Picture a tryptophan on a helix, surrounded by other aromatic and aliphatic side chains. It belongs to our target, a polyketide cyclase from Luteimonas, and our binder is a nanobody whose CDR3 loop rests against it. Every structure and binding outcome here is a computed prediction, with no assay behind it.

The target sequence: MQLPDTIASFFAIGNGADPAGLRDCFTANAVVQDERQTHTGIAAIESWLADARAASEWRAEPFGIAGDADHPVVQVHLSGSFPGSPVTLAYRFAMVDGRIAALEIR

The starting nanobody, numbered sequentially rather than by an antibody scheme: EVQLVESGGGLVQPGGSLRLSCAASDYTFGTYDFGWYRQAPGKGREFVAAIYRDGSTLYADSVKGRFTISRDNSKNTVYLQMNSLRAEDTAVYYCAAYQVGIFLTMYWGQGTQVTVSS

The predicted pose of the binder on its target:
């Protein structure tokens, strides 16, 4: 499966790769909408990832992509220590100049 | 970040009961699902029970009918009522708070010891 480079990097970093490149995946004022929480801007997004990695073992494995280049929708298997793992989620991206401007799940 | 503090562990005879409490520090308590896990000496951490935001529950087969998980959103507290305790229930019991979203957000308490011995 082929993902846009920045989205592929986002998943690699989420799954344990060096987080130094995370800021290059997002626009400066990117918005991540996750549950009832909103993370706006690079610093907030970096803190969000760091907290998630520190708290538990999990893996987000992309297995499909749809939508247009500006609004790709990535199908993901999320697995971890939670009851009912794994689950299938659709990650909805908005892309600007090859970087993630918005990310949410539906 | 949510902080979780378990209490209520101790020494109890077989057939006895204990009630564990898990106090959460975060007033967004109602946005989390919760679980209890346990770890016996020399073994991996195993799932015991979960309670979801909608109040539904899930139990490991080994504890069904004996343990009851509950939550009190007004007190930011999760409980595990343990009845008919057996020697094999001896373990450190951990509370966990989690959200399944873009990533897994999961927080663990420090654990409370439960020892079932005559």
């Amino acid at each position: 499966m082929q993902l846009p480079d920045t989205i592929a990097s986002f998943f690699a970093i989420g799954n344990g790769a060096d987080p130094a490149g995370l800021r290059d995946c997002f626009t400066a004022n990117a918005v991540v909408q996750d549950e009832r929480q909103t993370h706006t801007g690079i610093a907030a997004i970096e803190s969000w990832l760091a907290d998630a990695r520190a708290a538990s073992e999990w893996r987000a494995e992309p297995f499909g992509i749809a939508g247009d280049a500006d609004h790709p929708v990535v199908q993901v298997h999320l697995s971890g220590s939670f009851p009912g793992s794994p689950v299938t989620l659709a990650y909805r991206f908005a892309m600007v100049d090859g970087r993630i401007a918005a990310l949410e799940i539906r | 970040e949510v902080q979780l503090v378990e209490s209520g562990g101790g020494l109890v005879q077989p057939g006895g009961s204990l009630r564990l409490s898990c106090a959460a520090s975060d007033y967004t308590f109602g946005t989390y699902d919760f679980g209890w896990y346990r770890q016996a000496p020399g073994k991996g951490r195993e799932f015991v029970a979960a309670i979801y935001r909608d109040g539904s529950t899930l139990y490991a087969d080994s504890v069904k009918g004996r343990f009851t998980i509950s939550r009190d959103n007004s007190k930011n507290t999760v409980y595990l009522q343990m009845n008919s305790l057996r020697a094999e229930d001896t373990a450190v019991y951990y509370c966990a708070a989690y959200q399944v979203g873009i990533f897994l957000t999961m927080y663990w308490g420090q654990g409370t010891q439960v020892t079932v011995s005559s």

That tryptophan is the target's W48, in a hydrophobic patch with F10, W58 and Y91. Nearby, one target loop presents F82 and P83, and another E35 and R36. Each variant builds on the best design so far, and every substitution is in the binder.

We begin in CDR3 with G101S and L104P. The glycine only grazes the target around D34, while the leucine lies against the target's W58 and F82. Predicted affinity improves, and both substitutions carry forward. The serine hydrogen-bonds to D34, and the proline packs against W58 and L78, with a backbone hydrogen bond to W58. Both probably stiffen the loop, though we cannot divide the credit.

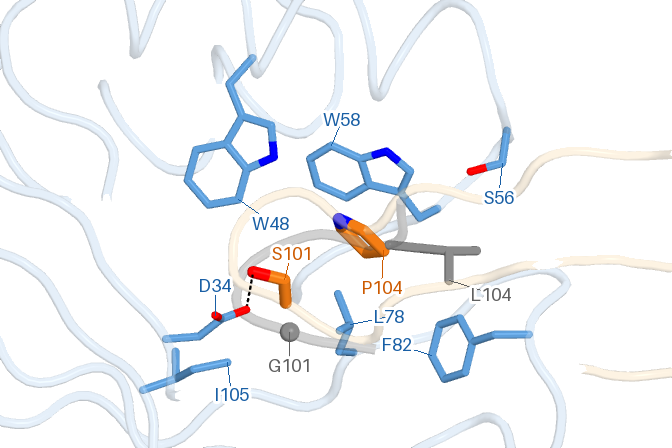
G101S and L104P near the target's D34, W58 and L78, with old side chains gray, new ones orange and target residues blue. Only one of the repeated predictions is pictured each time, with dashes for its possible hydrogen bonds; the description keeps to bonds found in a majority of the models.

P104I replaces the proline we have just seen on the target's W58 and L78. Judged against the best design so far, it confers sharply diminished predicted binding, and proline stays. The model cannot place this variant reliably. Isoleucine is hydrophobic too, so the ring's hold on the backbone may be what is missing.

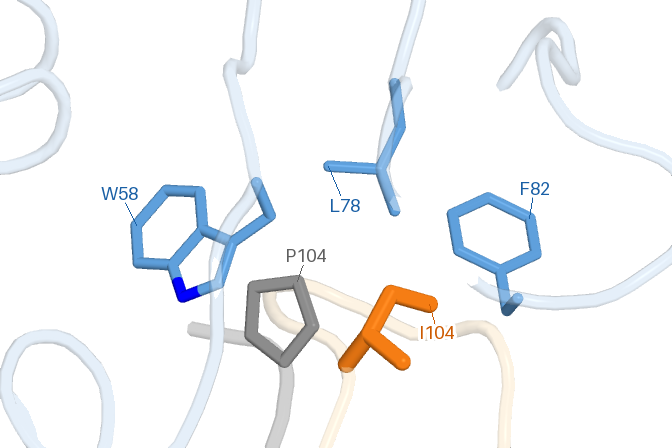
P104I beside the target's W58, L78 and F82.

S101N changes the serine that hydrogen-bonds to the target's D34. Its computed affinity trails that of the best design so far. Asparagine keeps the bond and also touches the target's W48, but further along the loop, the binder's M106 and Y107 lose contacts with the target's F82 and A55. The larger side chain may nudge CDR3 out of place.

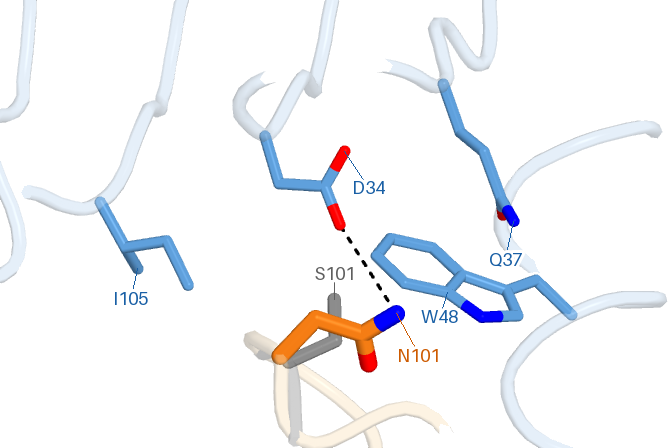
S101N with the target's D34, Q37 and W48.

Over in CDR2, R53Y replaces an arginine that forms a salt bridge with the target's E35 but sits close to its positively charged R36. Predicted affinity is essentially unchanged, and we keep arginine. Tyrosine hydrogen-bonds to E35 and lies against R36. Giving up an attraction and a repulsion together plausibly evens out.

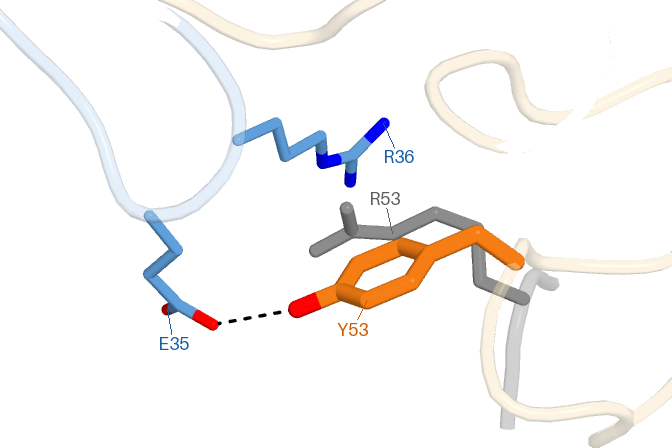
R53Y next to the target's E35 and R36.

Y52R and F103L arrive together. The CDR2 tyrosine just brushes the target's P83 and G84, while the CDR3 phenylalanine nestles among the target's F10, W48, L49 and W58. The pair confers much weaker modelled binding and is dropped. No dependable pose emerges. Leucine may underfill the aromatic pocket, but the new charge could also be responsible.

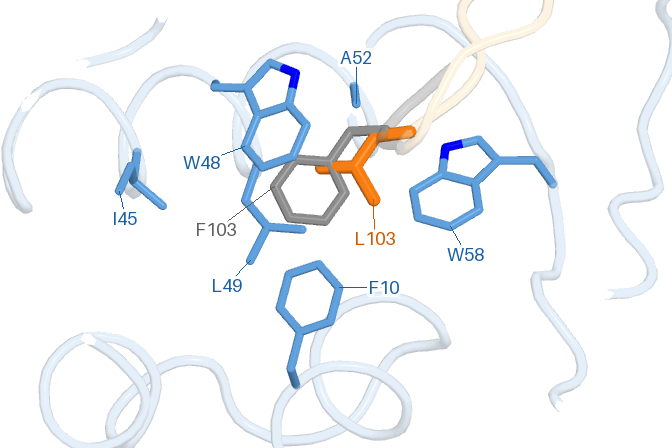
F103L among the target's F10, W48, L49 and W58.

I102T alters the CDR3 isoleucine that touches the target's W48, Y91 and strand residues L103 through I105. The expected affinity falls short of the best design so far. Threonine contacts the target's F10, W48 and I105, and the binder's S101 loses its bond to the target's D34. A hydroxyl is probably unwelcome in such nonpolar surroundings.

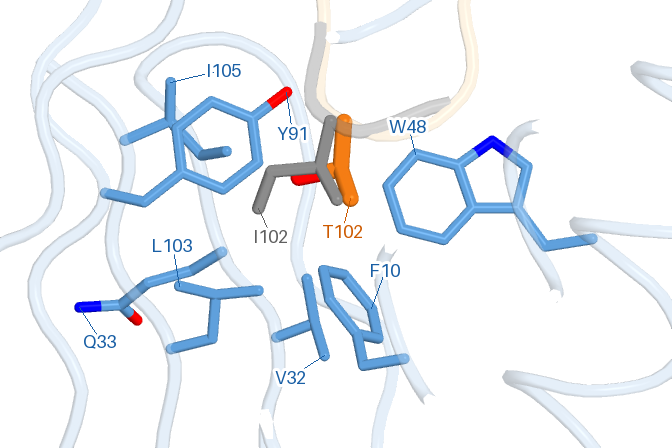
I102T with the target's F10, W48, Y91 and I105.

T105V changes a CDR3 threonine resting on the target's helix at A52. Predicted affinity stays about level, so threonine remains. Valine, nearly identical in shape, makes the same contact, which suggests that the hydroxyl contributes little.

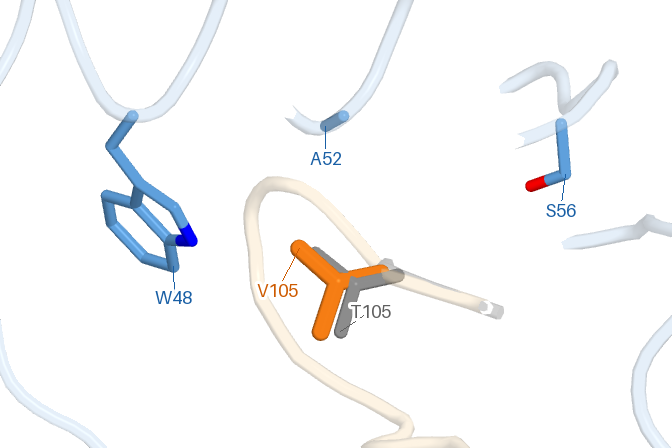
T105V beside the target's W48, A52 and S56.

Y98F removes the hydroxyl from a CDR3 ring lying against the target's F82 and P83. It confers improved predicted binding and joins the best design so far. The ring keeps both partners, while new hydrogen bonds link the binder's Y52 to the backbone of P83, and the backbone of the binder's P104 to the target's S56. Perhaps a wholly nonpolar ring settles more comfortably against this loop.

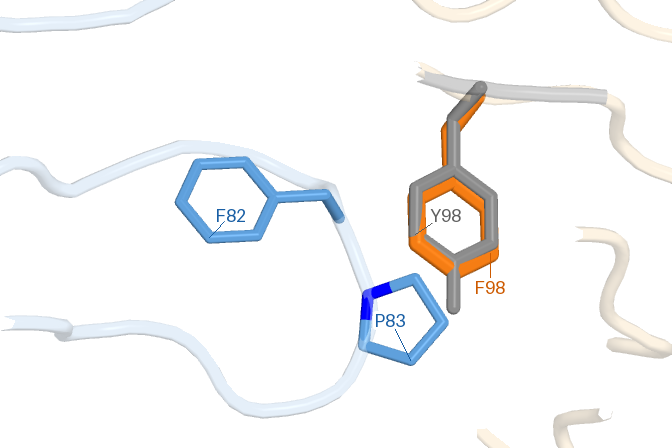
Y98F against the target's F82 and P83.

With S101I we return to the serine bonded to the target's D34. The modelled affinity trails that of the best design so far. Isoleucine touches the target's D34 and W48 but cannot hydrogen-bond through its side chain. Since asparagine keeps that bond and also fares worse, size looks like the shared problem.

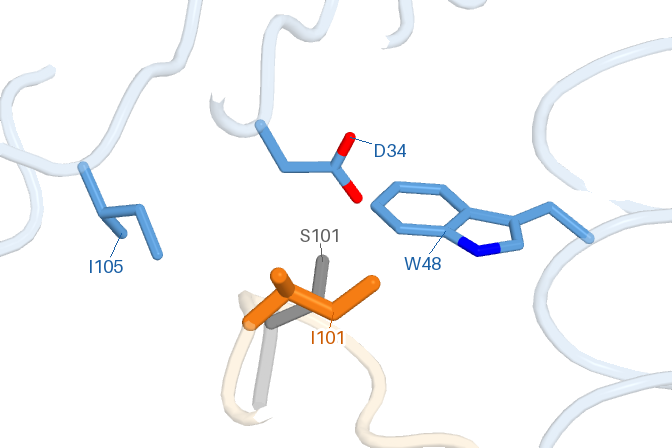
S101I near the target's D34, W48 and I105.

Next come F98L, at the ring on the target's F82 and P83, and T105S, at the threonine on the target's A52. Predicted affinity drops steeply, and neither is kept. The model finds no convincing arrangement for the complex. I suspect the loss of the flat aromatic face, although the serine is never tested alone.

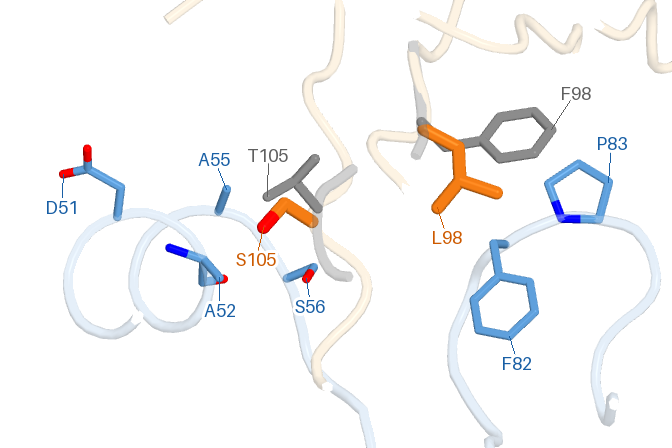
F98L and T105S, laid onto the earlier design's pose, with the target's A52, F82 and P83.

I102A trims the isoleucine lying between the target's W48, Y91 and the strand around I105. It confers no appreciable change in computed binding, and isoleucine stays. Alanine touches just the target's Y91 and I105, while the backbone of the binder's F103 gains a hydrogen bond to W48. Bulk seems dispensable here, which points to polarity as threonine's difficulty.

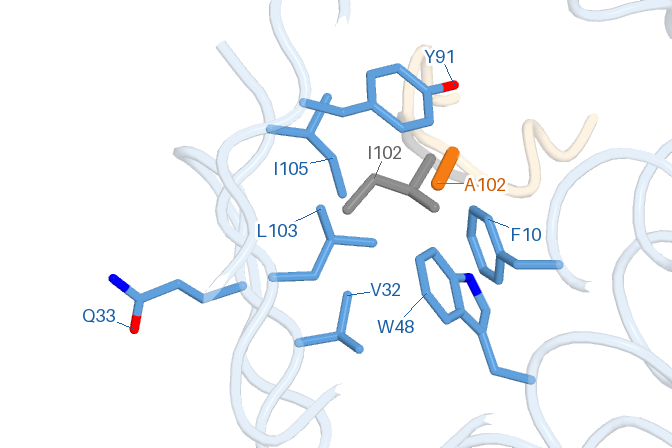
I102A with the target's W48, Y91 and I105.

F98Y and I102F restore the hydroxyl on the ring facing the target's F82 and P83, and enlarge the isoleucine beside its W48 and Y91. The predicted affinity falls far below that of the best design so far, so both are discarded. The contacts persist, and the new phenylalanine even reaches the target's V32, so they do not explain the drop. The tyrosine undoes an earlier gain, and crowding at binder position 102 may add to the cost.

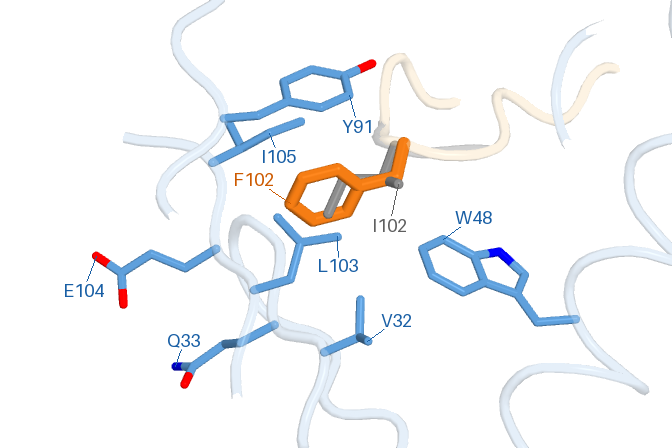
I102F among the target's V32, W48, Y91 and I105.

Y52W replaces the CDR2 tyrosine that now hydrogen-bonds to the backbone of the target's P83. Affinity is predicted to improve, and tryptophan carries forward. The hydrogen bond disappears, and the indole packs against P83 instead. Aromatic faces pair well with proline rings, and this broader one probably repays the lost bond.

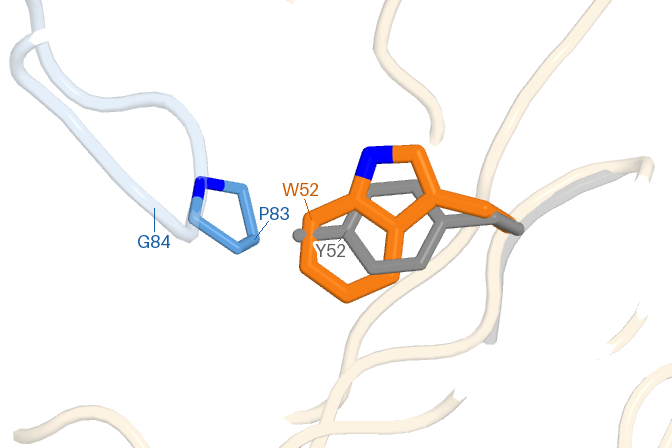
Y52W beside the target's P83 and G84.

V100I lengthens a CDR3 valine that touches the target's F82 and bonds through its backbone to the target's R36. It confers about the same modelled binding, and we stay with valine. Isoleucine preserves both interactions, and its extra carbon apparently finds little to do.

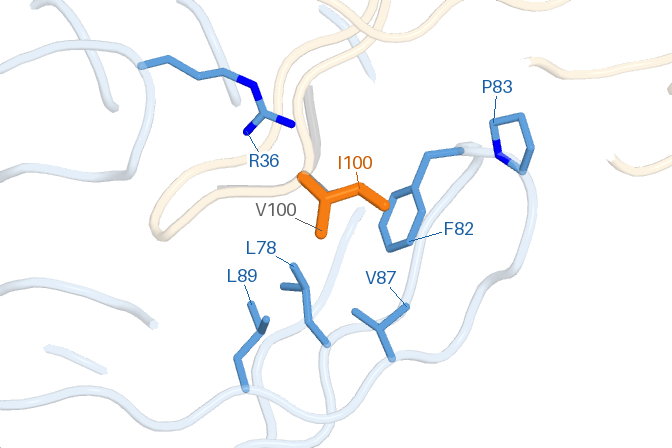
V100I near the target's R36, F82 and L89.

F98T and F103V replace two rings, one on the target's F82 and P83, the other amid its F10, W48, L49 and W58. The computed affinity lags far behind the best design so far. No trustworthy pose remains. Short, branched side chains probably cannot cover either surface, but we cannot say which loss matters more.

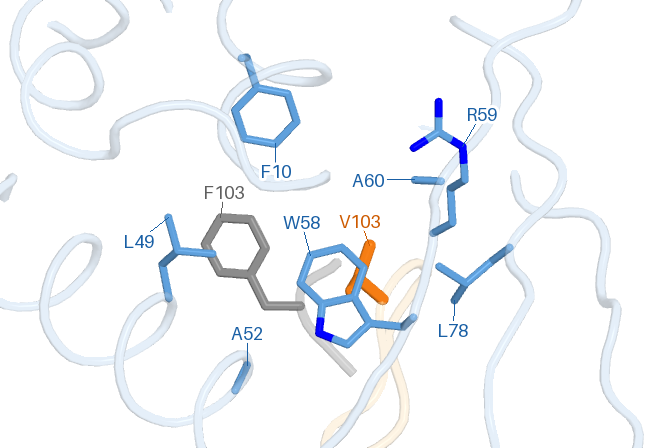
F98T and F103V laid onto the earlier design's pose, showing F103V near the target's F10, L49 and W58.

P104Q changes the proline that packs on the target's W58 and L78 and makes backbone bonds to its S56 and W58. Predicted affinity is greatly reduced, and proline stays. Again the binder has no reliable placement. With polar and hydrophobic replacements both faring badly, the ring's shape and rigidity are the likely requirement.

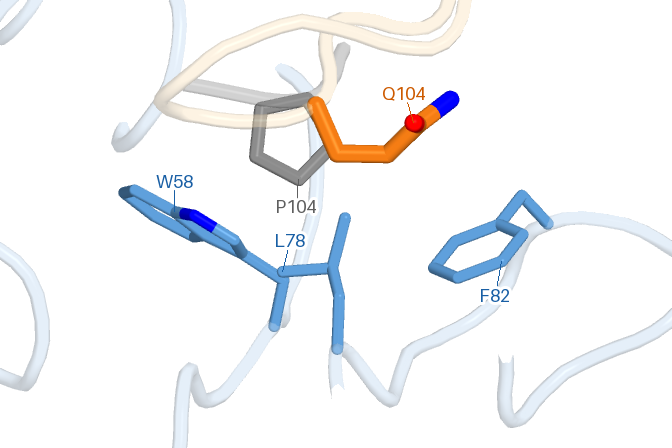
P104Q beside the target's W58, L78 and F82.

F103P puts proline in place of the phenylalanine among the target's F10, W48, L49 and W58. It confers diminished predicted binding and is not kept. The pose shifts, with proline touching the target's A52, A55 and W58, and the salt bridge between the binder's D33 and the target's R36 breaks. Proline presumably cannot reach into the pocket that the aromatic ring fills.

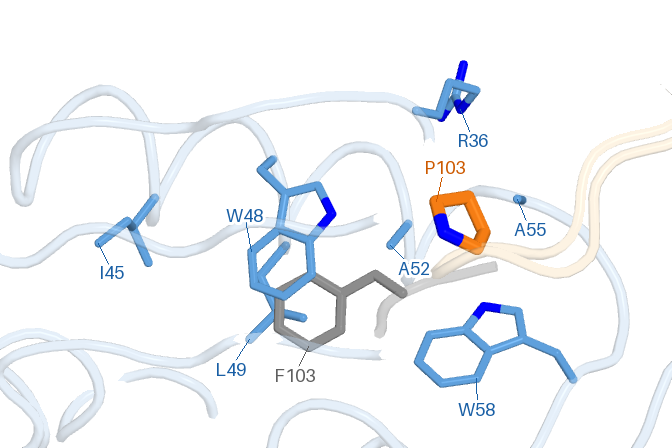
F103P with the target's W48, A52, A55 and W58.

The best design overall therefore carries Y52W, Y98F, G101S and L104P. It is predicted to bind far better than the start, with moderate confidence in the modelled interface.

Its sequence: EVQLVESGGGLVQPGGSLRLSCAASDYTFGTYDFGWYRQAPGKGREFVAAIWRDGSTLYADSVKGRFTISRDNSKNTVYLQMNSLRAEDTAVYYCAAFQVSIFPTMYWGQGTQVTVSS

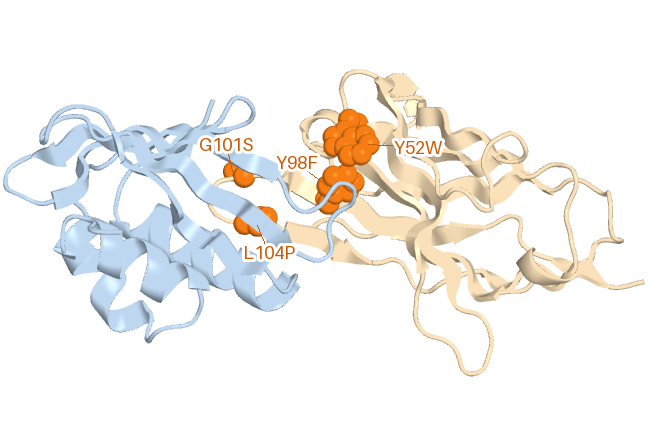
The whole final complex, with the target pale blue, the binder pale orange and side chains that differ from the start as orange spheres.

So what does this target want? The predictions favor covering two hydrophobic surfaces. The pocket formed by the target's F10, W48, L49 and W58 suits phenylalanine at binder position 103, with proline at 104 against W58 and L78. The target's F82 and P83 loop suits aromatic rings, with phenylalanine at binder position 98 and tryptophan at 52, supported by the framework's Y37 and F47.

Within CDR3, the predictions favor a small serine at 101, bonded to the target's D34, and a nonpolar residue at 102, either isoleucine or alanine. Binder positions 53, 100 and 105 tolerate the alternatives tried. They argue against enlarging 101, putting a hydroxyl at 98 or 102, and replacing the proline at 104. Shrinking the rings at 98 and 103 or placing an aromatic at 102 also looks risky, though most of that evidence comes from paired substitutions.